Scientist: The target is a MerR family transcriptional regulator from Actinomycetota, possibly just one domain of it.

Target sequence: MSRKDDARTFLISVAAELAGMHAQTLRTYDRLGLVSPQRTSGGGRRYSQHDVDLLREVQRLSQDEGVNLAGIKRIIELTNQVEALQARVAELSAEVEQLRKPSTALVLWQPGARRAR

Starting nanobody, numbered sequentially along its chain: EVQLVESGGGLVQPGGSLRLSCAASGFDSIFYAYSWVRQAPGKGLEWVATITGLGRYTYYVDSVKGRFTISRDNAKKSLYLQMNSLRAEDTAVYYCARRKLLDLIPGDLDAIDHRGQGTLVTVSS

Folding the sequences together gives this model.
């Protein structure tokens, strides 16, 4: 199980300060789908620590390595795809291992077991 | 260039616990996945655990599942391995390691592009 993360979220003004950016930049990144925070029922943006870490990395790639925003968006998309594929590989590997055992075990689906990892 | 420095190794009795730390001086990108790998005396490298680039998933070799926990703290540029219920077979030099971007197989040792010098863990009664 990955550690139950702290559910603390930040208002856009705090997230901007933590990331070293203007709040308007955060709004722009949300509209572009680059970093999209959760929304409250009233429509306000709430940024997690993970979102803040991602914002800092976007800034580093843009300013320090000169990657344009389209490139950074592609990097994030590809990284998400890699993580999804890794999860799928882990699922299939577990299924293969189960099929290699004597057929004494009908393995019921256990949604939380993969999350534990 | 990234540099990785492990610490926290030592001598511990079976059933004991240790927490390993890894400080990364170039730990600037959250997109890199990181692993712990280990080498027992006279043996080859063995993959232990991986945490993904965005940190959403962790993976473990079967022999350590339920006992070891990998974690990362991007603000502190640190990687950790909490080792509980240690056994004699866990005796090894432990290395933290950065994995190549877009690696698909969390346990693939060929995907490691940087590793530290290691920290020795000895589990002995």
């Amino acid at each position: 199980m990955s550690r139950k993360d702290d559910a603390r979220t930040f208002l856009i003004s705090v997230a901007a300060e933590l990331a070293g950016m203007h709040a308007q930049t955060l709004r722009t990144y949300d509209r572009l789908g680059l970093v999209s925070p959760q929304r409250t029922s009233g429509g306000g943006r709430r940024y997690s620590q993970h979102d803040v870490d991602l914002l800092r990395e976007v800034q580093r790639l843009s300013q320090d390595e000169g990657v344009n925003l389209a490139g950074i968006k592609r990097i994030i998309e590809l990284t998400n795809q890699v993580e999804a594929l890794q999860a799928r590989v882990a699922e299939l590997s577990a299924e293969v291992e189960q099929l290699r055992k004597p057929s004494t075990a009908l393995v019921l689906w256990q949604p939380g077991a993969r999350r534990a990892r | 260039e990234v540099q990785l420095v492990e610490s926290g190794g030592g001598l511990v009795q079976p059933g004991g616990s240790l927490r390993l730390s890894c400080a990364a001086s170039g730990f600037d990108s959250i997109f890199y996945a990181y692993s712990w790998v280990r080498q027992a005396p006279g043996k080859g490298l063995e993959w232990v655990a991986t945490i993904t680039g965005l940190g959403r998933y962790t993976y473990y070799v079967d022999s350590v599942k339920g006992r070891f926990t990998i974690s990362r703290d991007n603000a502190k540029k640190s990687l950790y391995l909490q080792m509980n219920s240690l056994r004699a077979e866990d005796t090894a030099v432990y290395y933290c390691a950065r994995r190549k971007l877009l690696d698909l197989i969390p346990g693939d040792l060929d995907a490691i592009d940087h590793r530290g010098q290691g920290t020795l863990v000895t589990v002995s009664s």

What is the site like?

Colleague: It is mostly helical. Hydrophobic target residues such as Leu54, Leu61, Ile75 and Ile76 lie among acidic Asp53, Glu57 and Glu83 and polar Asn80 and Gln86. Every structure and outcome here is computed, not measured.

Scientist: What does Ile30→Val in CDR1 do?

Colleague: Predicted binding is about the same. Valine is one carbon smaller, but neither version can be placed reliably on the target, so there are no contacts to compare. The starting design remains the parent, meaning the best design so far.

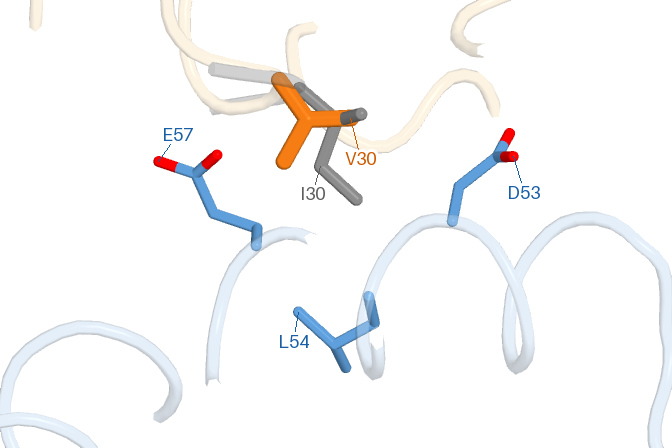
Ile30→Val near target Asp53, Leu54 and Glu57, with the old side chain gray, the new one orange and target residues blue. Only one of the repeated predictions is pictured each time, with dashes for its possible hydrogen bonds; the text goes by what most predictions agree on, which may be fewer bonds.

Scientist: And Ile30→Leu?

Colleague: It is expected to make little difference. Moving the side chain's branch leaves the placement uncertain, and the parent stays.

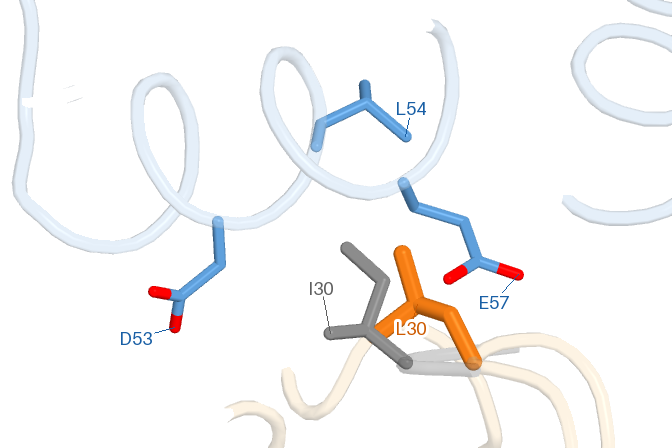
Ile30→Leu with target Asp53, Leu54 and Glu57.

Scientist: What about Ala33→Ser, also in CDR1?

Colleague: This is predicted to improve binding and becomes the parent. The nanobody now has a credible placement, with its Ser33 grazing target Gln86. A hydroxyl may suit that polar neighbor, though so faint a contact hardly explains the gain.

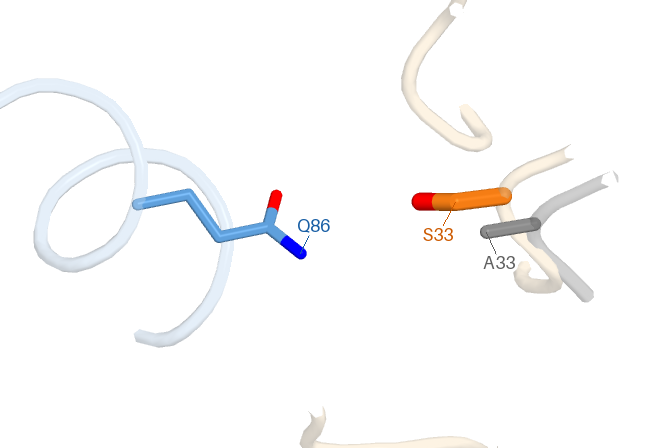
Ala33→Ser with target Gln86.

Scientist: How does Arg56→Ala + Leu102→Gly fare?

Colleague: Predicted affinity is higher, and both substitutions are kept. In CDR2, Arg56 brushes target Asn80 and Glu83, while alanine brushes only Glu83. In CDR3, glycine gives up most of leucine's packing against target Val82.

The backbones of binder Gly53 and Gly55 gain hydrogen bonds to Glu83, although binder Ile30, Leu54 and Tyr57 stop packing against target Asp53, Glu83 and Ala87, respectively. Less bulk may let CDR2 settle around Glu83, but neither substitution can be credited alone.

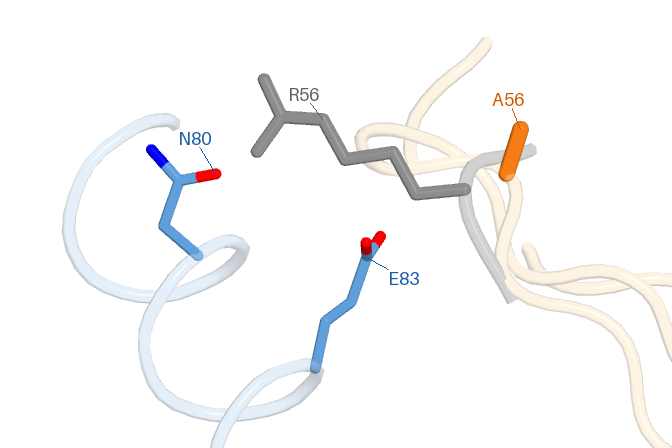
Arg56→Ala with target Asn80 and Glu83.

Scientist: What does Ile30→Leu do on this parent?

Colleague: Predicted affinity hardly moves, so isoleucine stays. Either isomer rests against target Leu54 and Glu57. Elsewhere, binder Leu104 gains packing with target Leu85, while framework Asn74 loses a hydrogen bond to target Asp53.

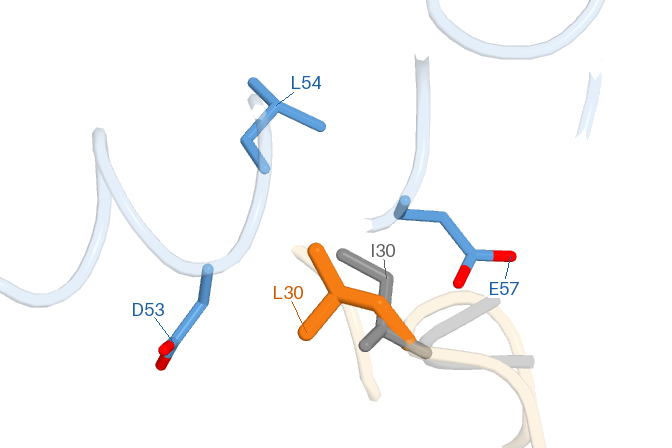
Ile30→Leu beside target Asp53, Leu54 and Glu57.

Scientist: And Thr52→His in CDR2?

Colleague: It is predicted to impair binding severely and is dropped. Threonine lies against target Glu83 and hydrogen-bonds to it, whereas the histidine design has no dependable placement. The ring is probably too bulky for a spot suited to a small hydroxyl.

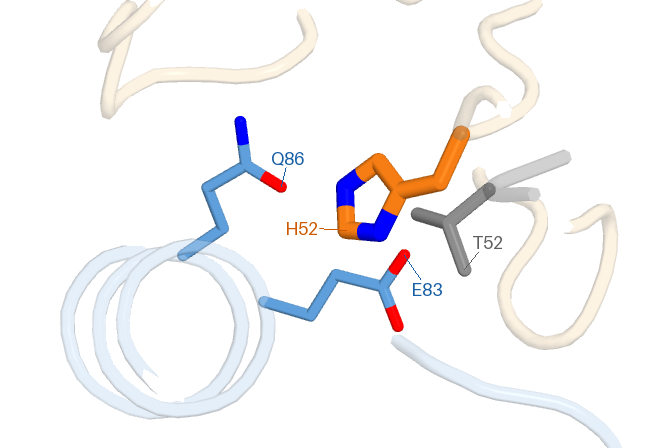
Thr52→His with target Glu83 and Gln86.

Scientist: What about Leu54→Lys in the same binder loop?

Colleague: Predicted affinity is far lower, so leucine stays. Its backbone hydrogen-bonds to target His50 and Glu83, and it nestles against target Leu54 and Thr79. With lysine, the placement becomes uncertain. Despite the acids nearby, this patch probably resists burying a charge.

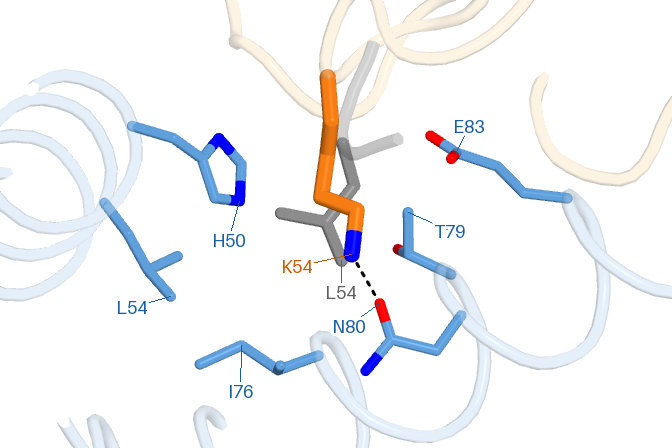
Binder Leu54→Lys with target His50, Leu54, Ile76, Thr79 and Glu83.

Scientist: How about Tyr57→Arg + Gly107→Tyr?

Colleague: The pair is expected neither to help nor to hurt, and the parent stands. In CDR2, tyrosine's packing against target Glu83 gives way to an arginine that hydrogen-bonds to that residue's backbone and meets target Ala87. In CDR3, Gly107 has no lasting contact, while tyrosine hydrogen-bonds to target Ser93 and leans on target Ala116. Added contacts need not raise predicted affinity.

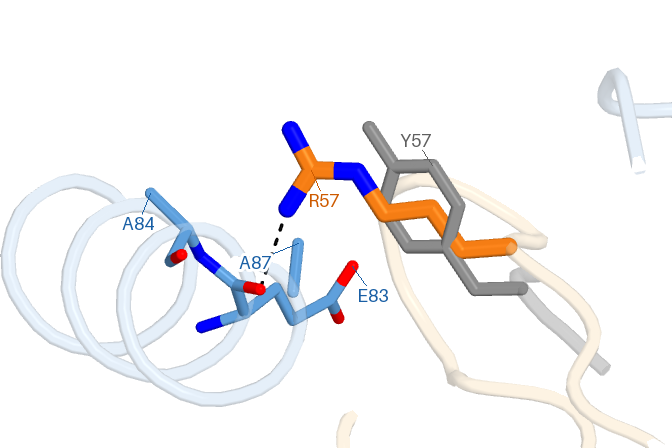
Tyr57→Arg with target Glu83, Ala84 and Ala87.

Scientist: What does Asp28→Trp in CDR1 do?

Colleague: It is expected to help, and this design becomes the parent. Aspartate skims target Arg60, tryptophan skims target Glu57, and binder Ile30 regains packing against target Asp53. Since the ring makes so little contact, the benefit may be indirect, perhaps from reshaping the loop or removing a negative charge near an acidic surface.

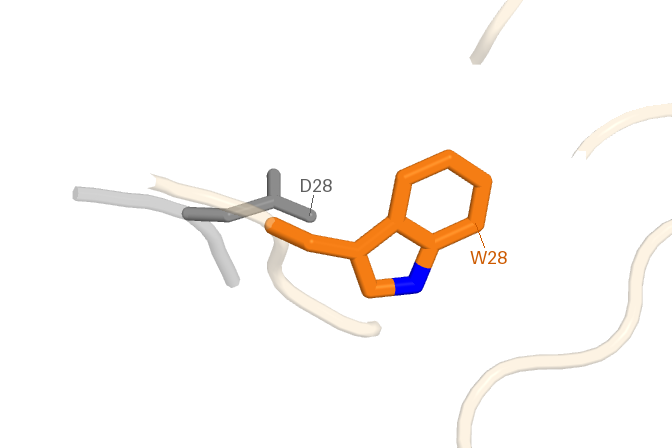
Asp28→Trp, with no target residue close enough to be drawn.

Scientist: And Gly55→Gln in CDR2?

Colleague: Predicted affinity is higher, so glutamine is carried forward. It preserves glycine's backbone hydrogen bond to target Glu83, packs against that residue and adds a hydrogen bond to target Asn80. Binder Tyr57 also returns to target Ala87. The neutral amide seems to reach a polar partner without disturbing the backbone.

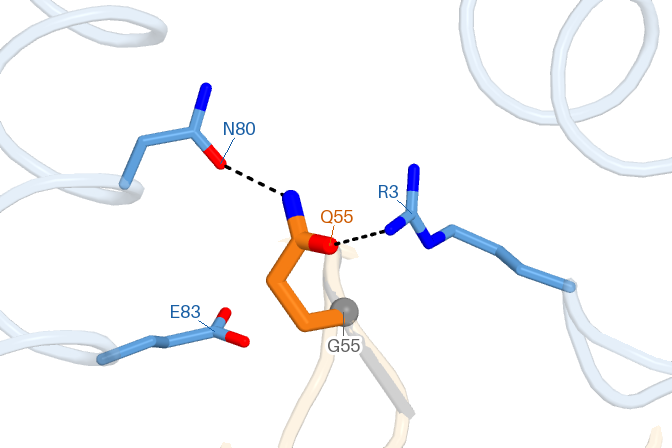
Gly55→Gln with target Arg3, Asn80 and Glu83.

Scientist: What about Gly53→Asn nearby?

Colleague: That is expected to hurt badly and is not kept. Asparagine presses against target Thr79 and Glu83, but glycine's backbone hydrogen bond to Glu83 disappears, as does binder Tyr57's packing with target Ala87. The loop may need glycine's smallness or flexibility to aim its backbone at the acid.

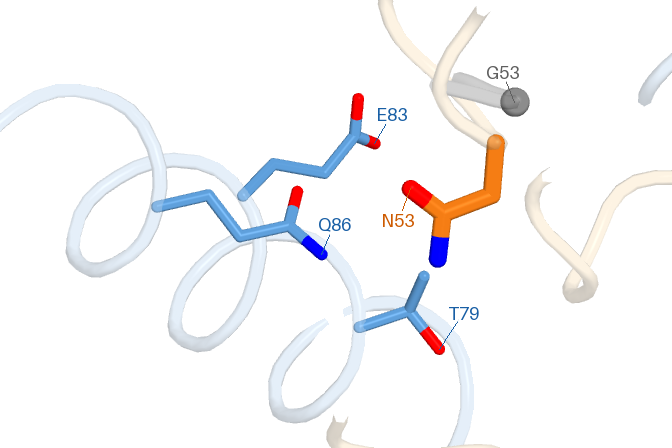
Gly53→Asn with target Thr79, Glu83 and Gln86.

Scientist: How does Gln55→Gly + Asp103→Leu compare with the parent?

Colleague: It is predicted to impair binding, so the parent stays. Glycine retains the backbone bond to target Glu83 but loses the packing there and the bond to target Asn80, and binder Tyr57 leaves target Ala87. In CDR3, position 103 trades a backbone hydrogen bond to target Gln86 for packing against target Val82. Losing glutamine plausibly contributes, while leucine's own effect is unclear.

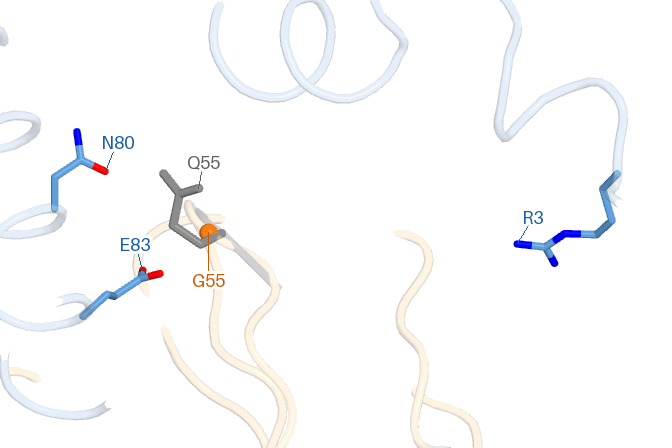
Gln55→Gly with target Arg3, Asn80 and Glu83.

Scientist: And Ser29→Gln + Leu104→His?

Colleague: Predicted affinity is much lower, and neither is kept. In CDR1, serine's hydrogen bond to target Glu57 is replaced by packing against Glu57 and Arg60. In CDR3, leucine lightly touches target Val82, Leu85, Gln86 and Val89, whereas histidine settles against Gln86. The nanobody shifts, and its Phe31 loses packing with target Leu54. Either substitution could be responsible.

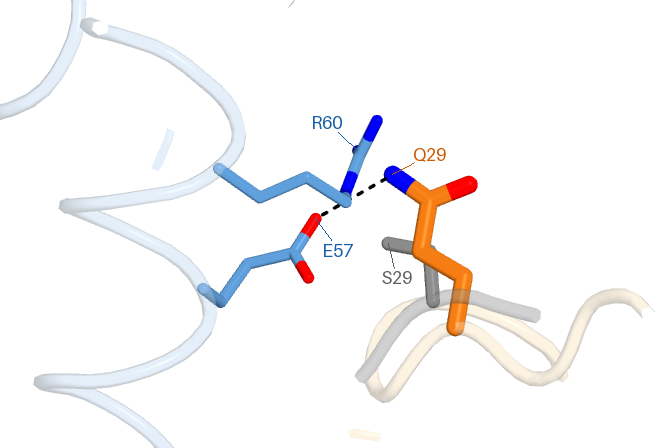
Ser29→Gln with target Glu57 and Arg60.

Scientist: What happens with Gln55→Gly + Gly102→Leu?

Colleague: Together they are expected to hurt, leaving the parent in place. Binder position 55 again keeps only its backbone bond to target Glu83. Leucine firms up the faint contact with target Val82, and binder Phe27 meets target Arg60, but binder Phe31 and Tyr57 come away from target Leu54 and Ala87, respectively. The added packing apparently cannot offset the losses.

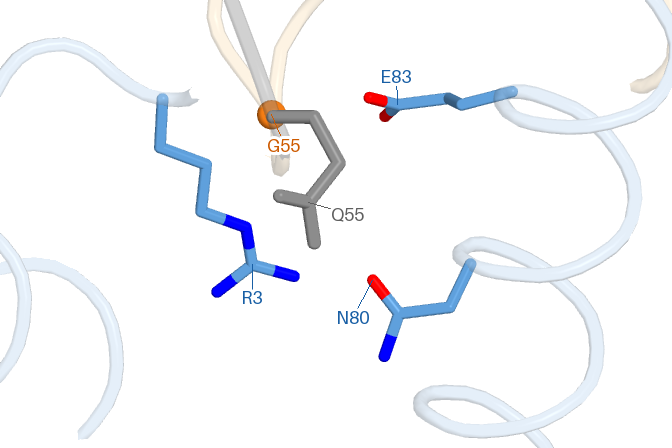
Gln55→Gly beside target Arg3, Asn80 and Glu83.

Scientist: What about Thr52→Asp + Leu54→His in CDR2?

Colleague: This design is predicted to impair binding greatly and is set aside. Aspartate loses threonine's hydrogen bond and puts a negative charge beside target Glu83. Histidine keeps the backbone bond to Glu83 but loses the one to target His50, along with leucine's packing against target Ile76 and Thr79. Binder Tyr59 does gain contact with target Gln86. Charge repulsion and lost hydrophobic packing are both plausible causes.

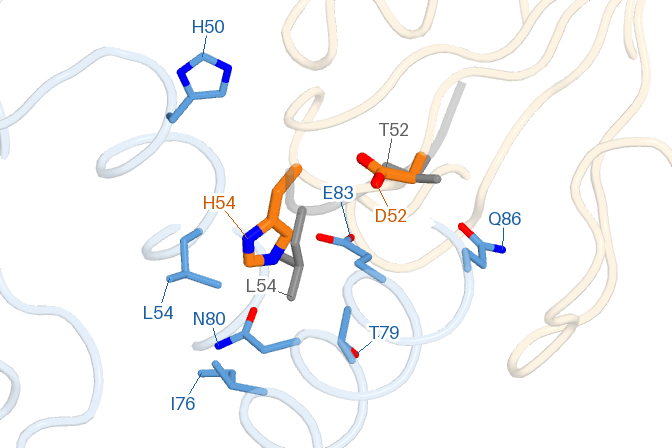
Binder Thr52→Asp + Leu54→His with target His50, Ile76, Thr79, Glu83 and Gln86.

Scientist: How about Ile30→Asn + Gln55→Lys?

Colleague: Predicted affinity is far lower, so both are discarded. Isoleucine covers target Asp53, Leu54 and Glu57, while asparagine packs only against Glu57 and hydrogen-bonds to the Asp53 backbone. Lysine keeps glutamine's contacts with target Glu83 but loses the bond to Asn80. Binder Phe31 also parts from target Leu54, so uncovering that hydrophobic residue may be part of the cost.

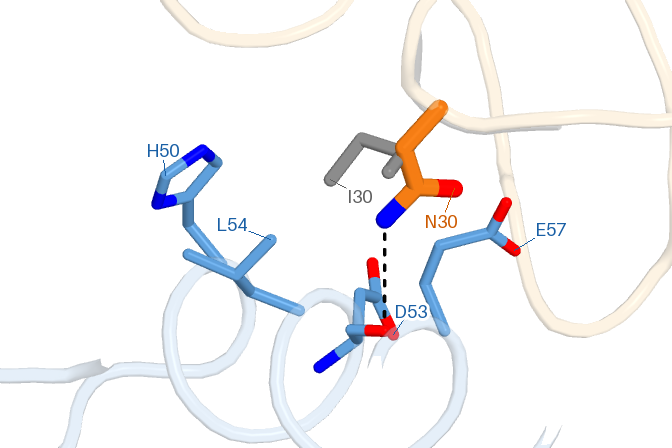
Ile30→Asn with target His50, Asp53, Leu54 and Glu57.

Scientist: And Ala56→Asn in CDR2?

Colleague: Binding is predicted to stay much the same, and alanine remains. It only grazes target Glu83, and asparagine adds just a glancing contact with target His50, suggesting a peripheral position.

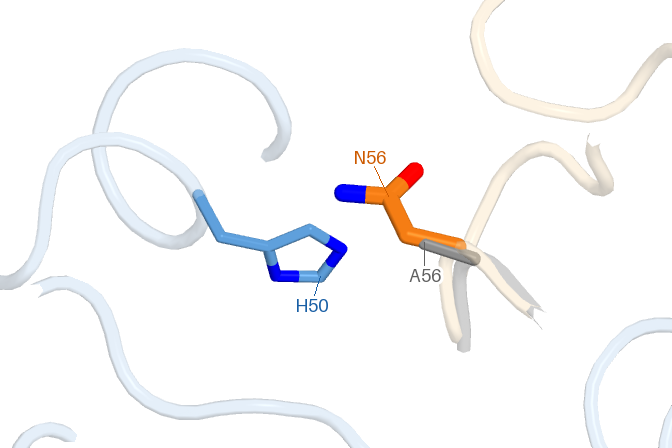
Ala56→Asn with target His50.

Scientist: What does Asp103→Asn in CDR3 do?

Colleague: No real change in affinity is expected, so the parent stays. Both residues hydrogen-bond to target Gln86 through their backbone, which may be why the side chain's charge matters little.

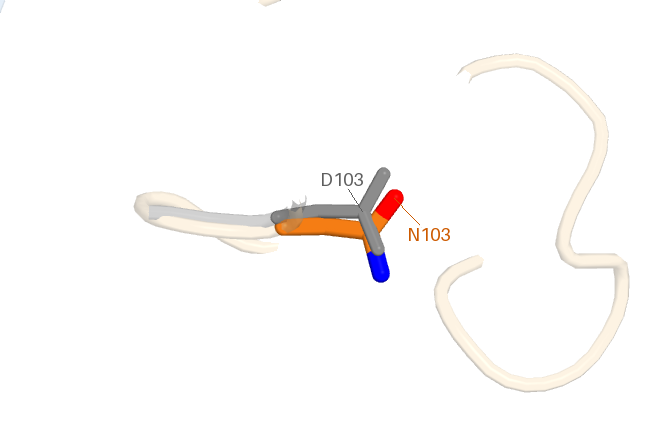
Asp103→Asn, with no target residue near enough to be shown.

Scientist: Which design is best overall?

Colleague: The one carrying Asp28→Trp + Ala33→Ser + Gly55→Gln + Arg56→Ala + Leu102→Gly. Its predicted binding is far better than the starting design's, with moderate confidence in the modelled interface.

Final sequence: EVQLVESGGGLVQPGGSLRLSCAASGFWSIFYSYSWVRQAPGKGLEWVATITGLQAYTYYVDSVKGRFTISRDNAKKSLYLQMNSLRAEDTAVYYCARRKLGDLIPGDLDAIDHRGQGTLVTVSS

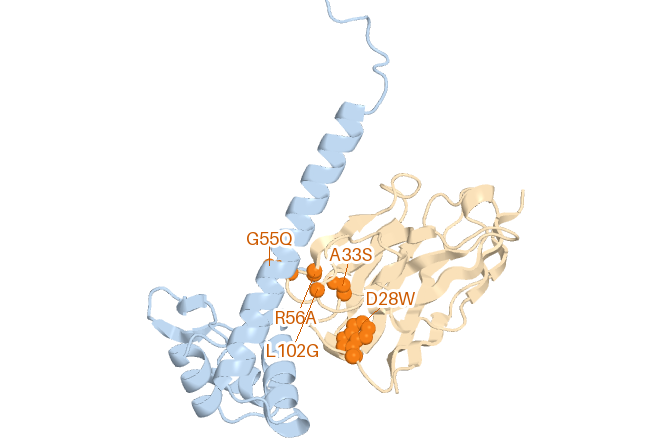
The final complex, with the target pale blue, the binder pale orange and side chains that differ from the start as orange spheres.

Scientist: So what does this target want from a binder?

Colleague: The predictions favor a CDR2 that surrounds target Glu83 with hydrogen bonds, from Thr52 and the backbone of residues 53 to 55. In the binder, that suggests a small hydroxyl at 52, glycine at 53, a hydrophobic leucine at 54 against target Ile76 and Thr79, and a neutral glutamine at 55 reaching target Asn80. Binder Tyr57 and Tyr59 extend the interface to target Ala87 and Ala90.

In CDR1, they favor Ser29 bonding to target Glu57, an aliphatic side chain at 30, and aromatic Phe31 against target Leu54, Leu61, Ile75 and Ile76. Binder Trp28 and Ser33 are preferred despite little direct contact, as are small residues at 56 and 102 taken together. CDR3 mainly offers a backbone bond from residue 103 to target Gln86.

They argue against larger residues at binder positions 52 and 53 and lysine at 54. Less certainly, since the evidence comes from paired substitutions, they also disfavor an acid beside target Glu83 and a polar residue at binder position 30.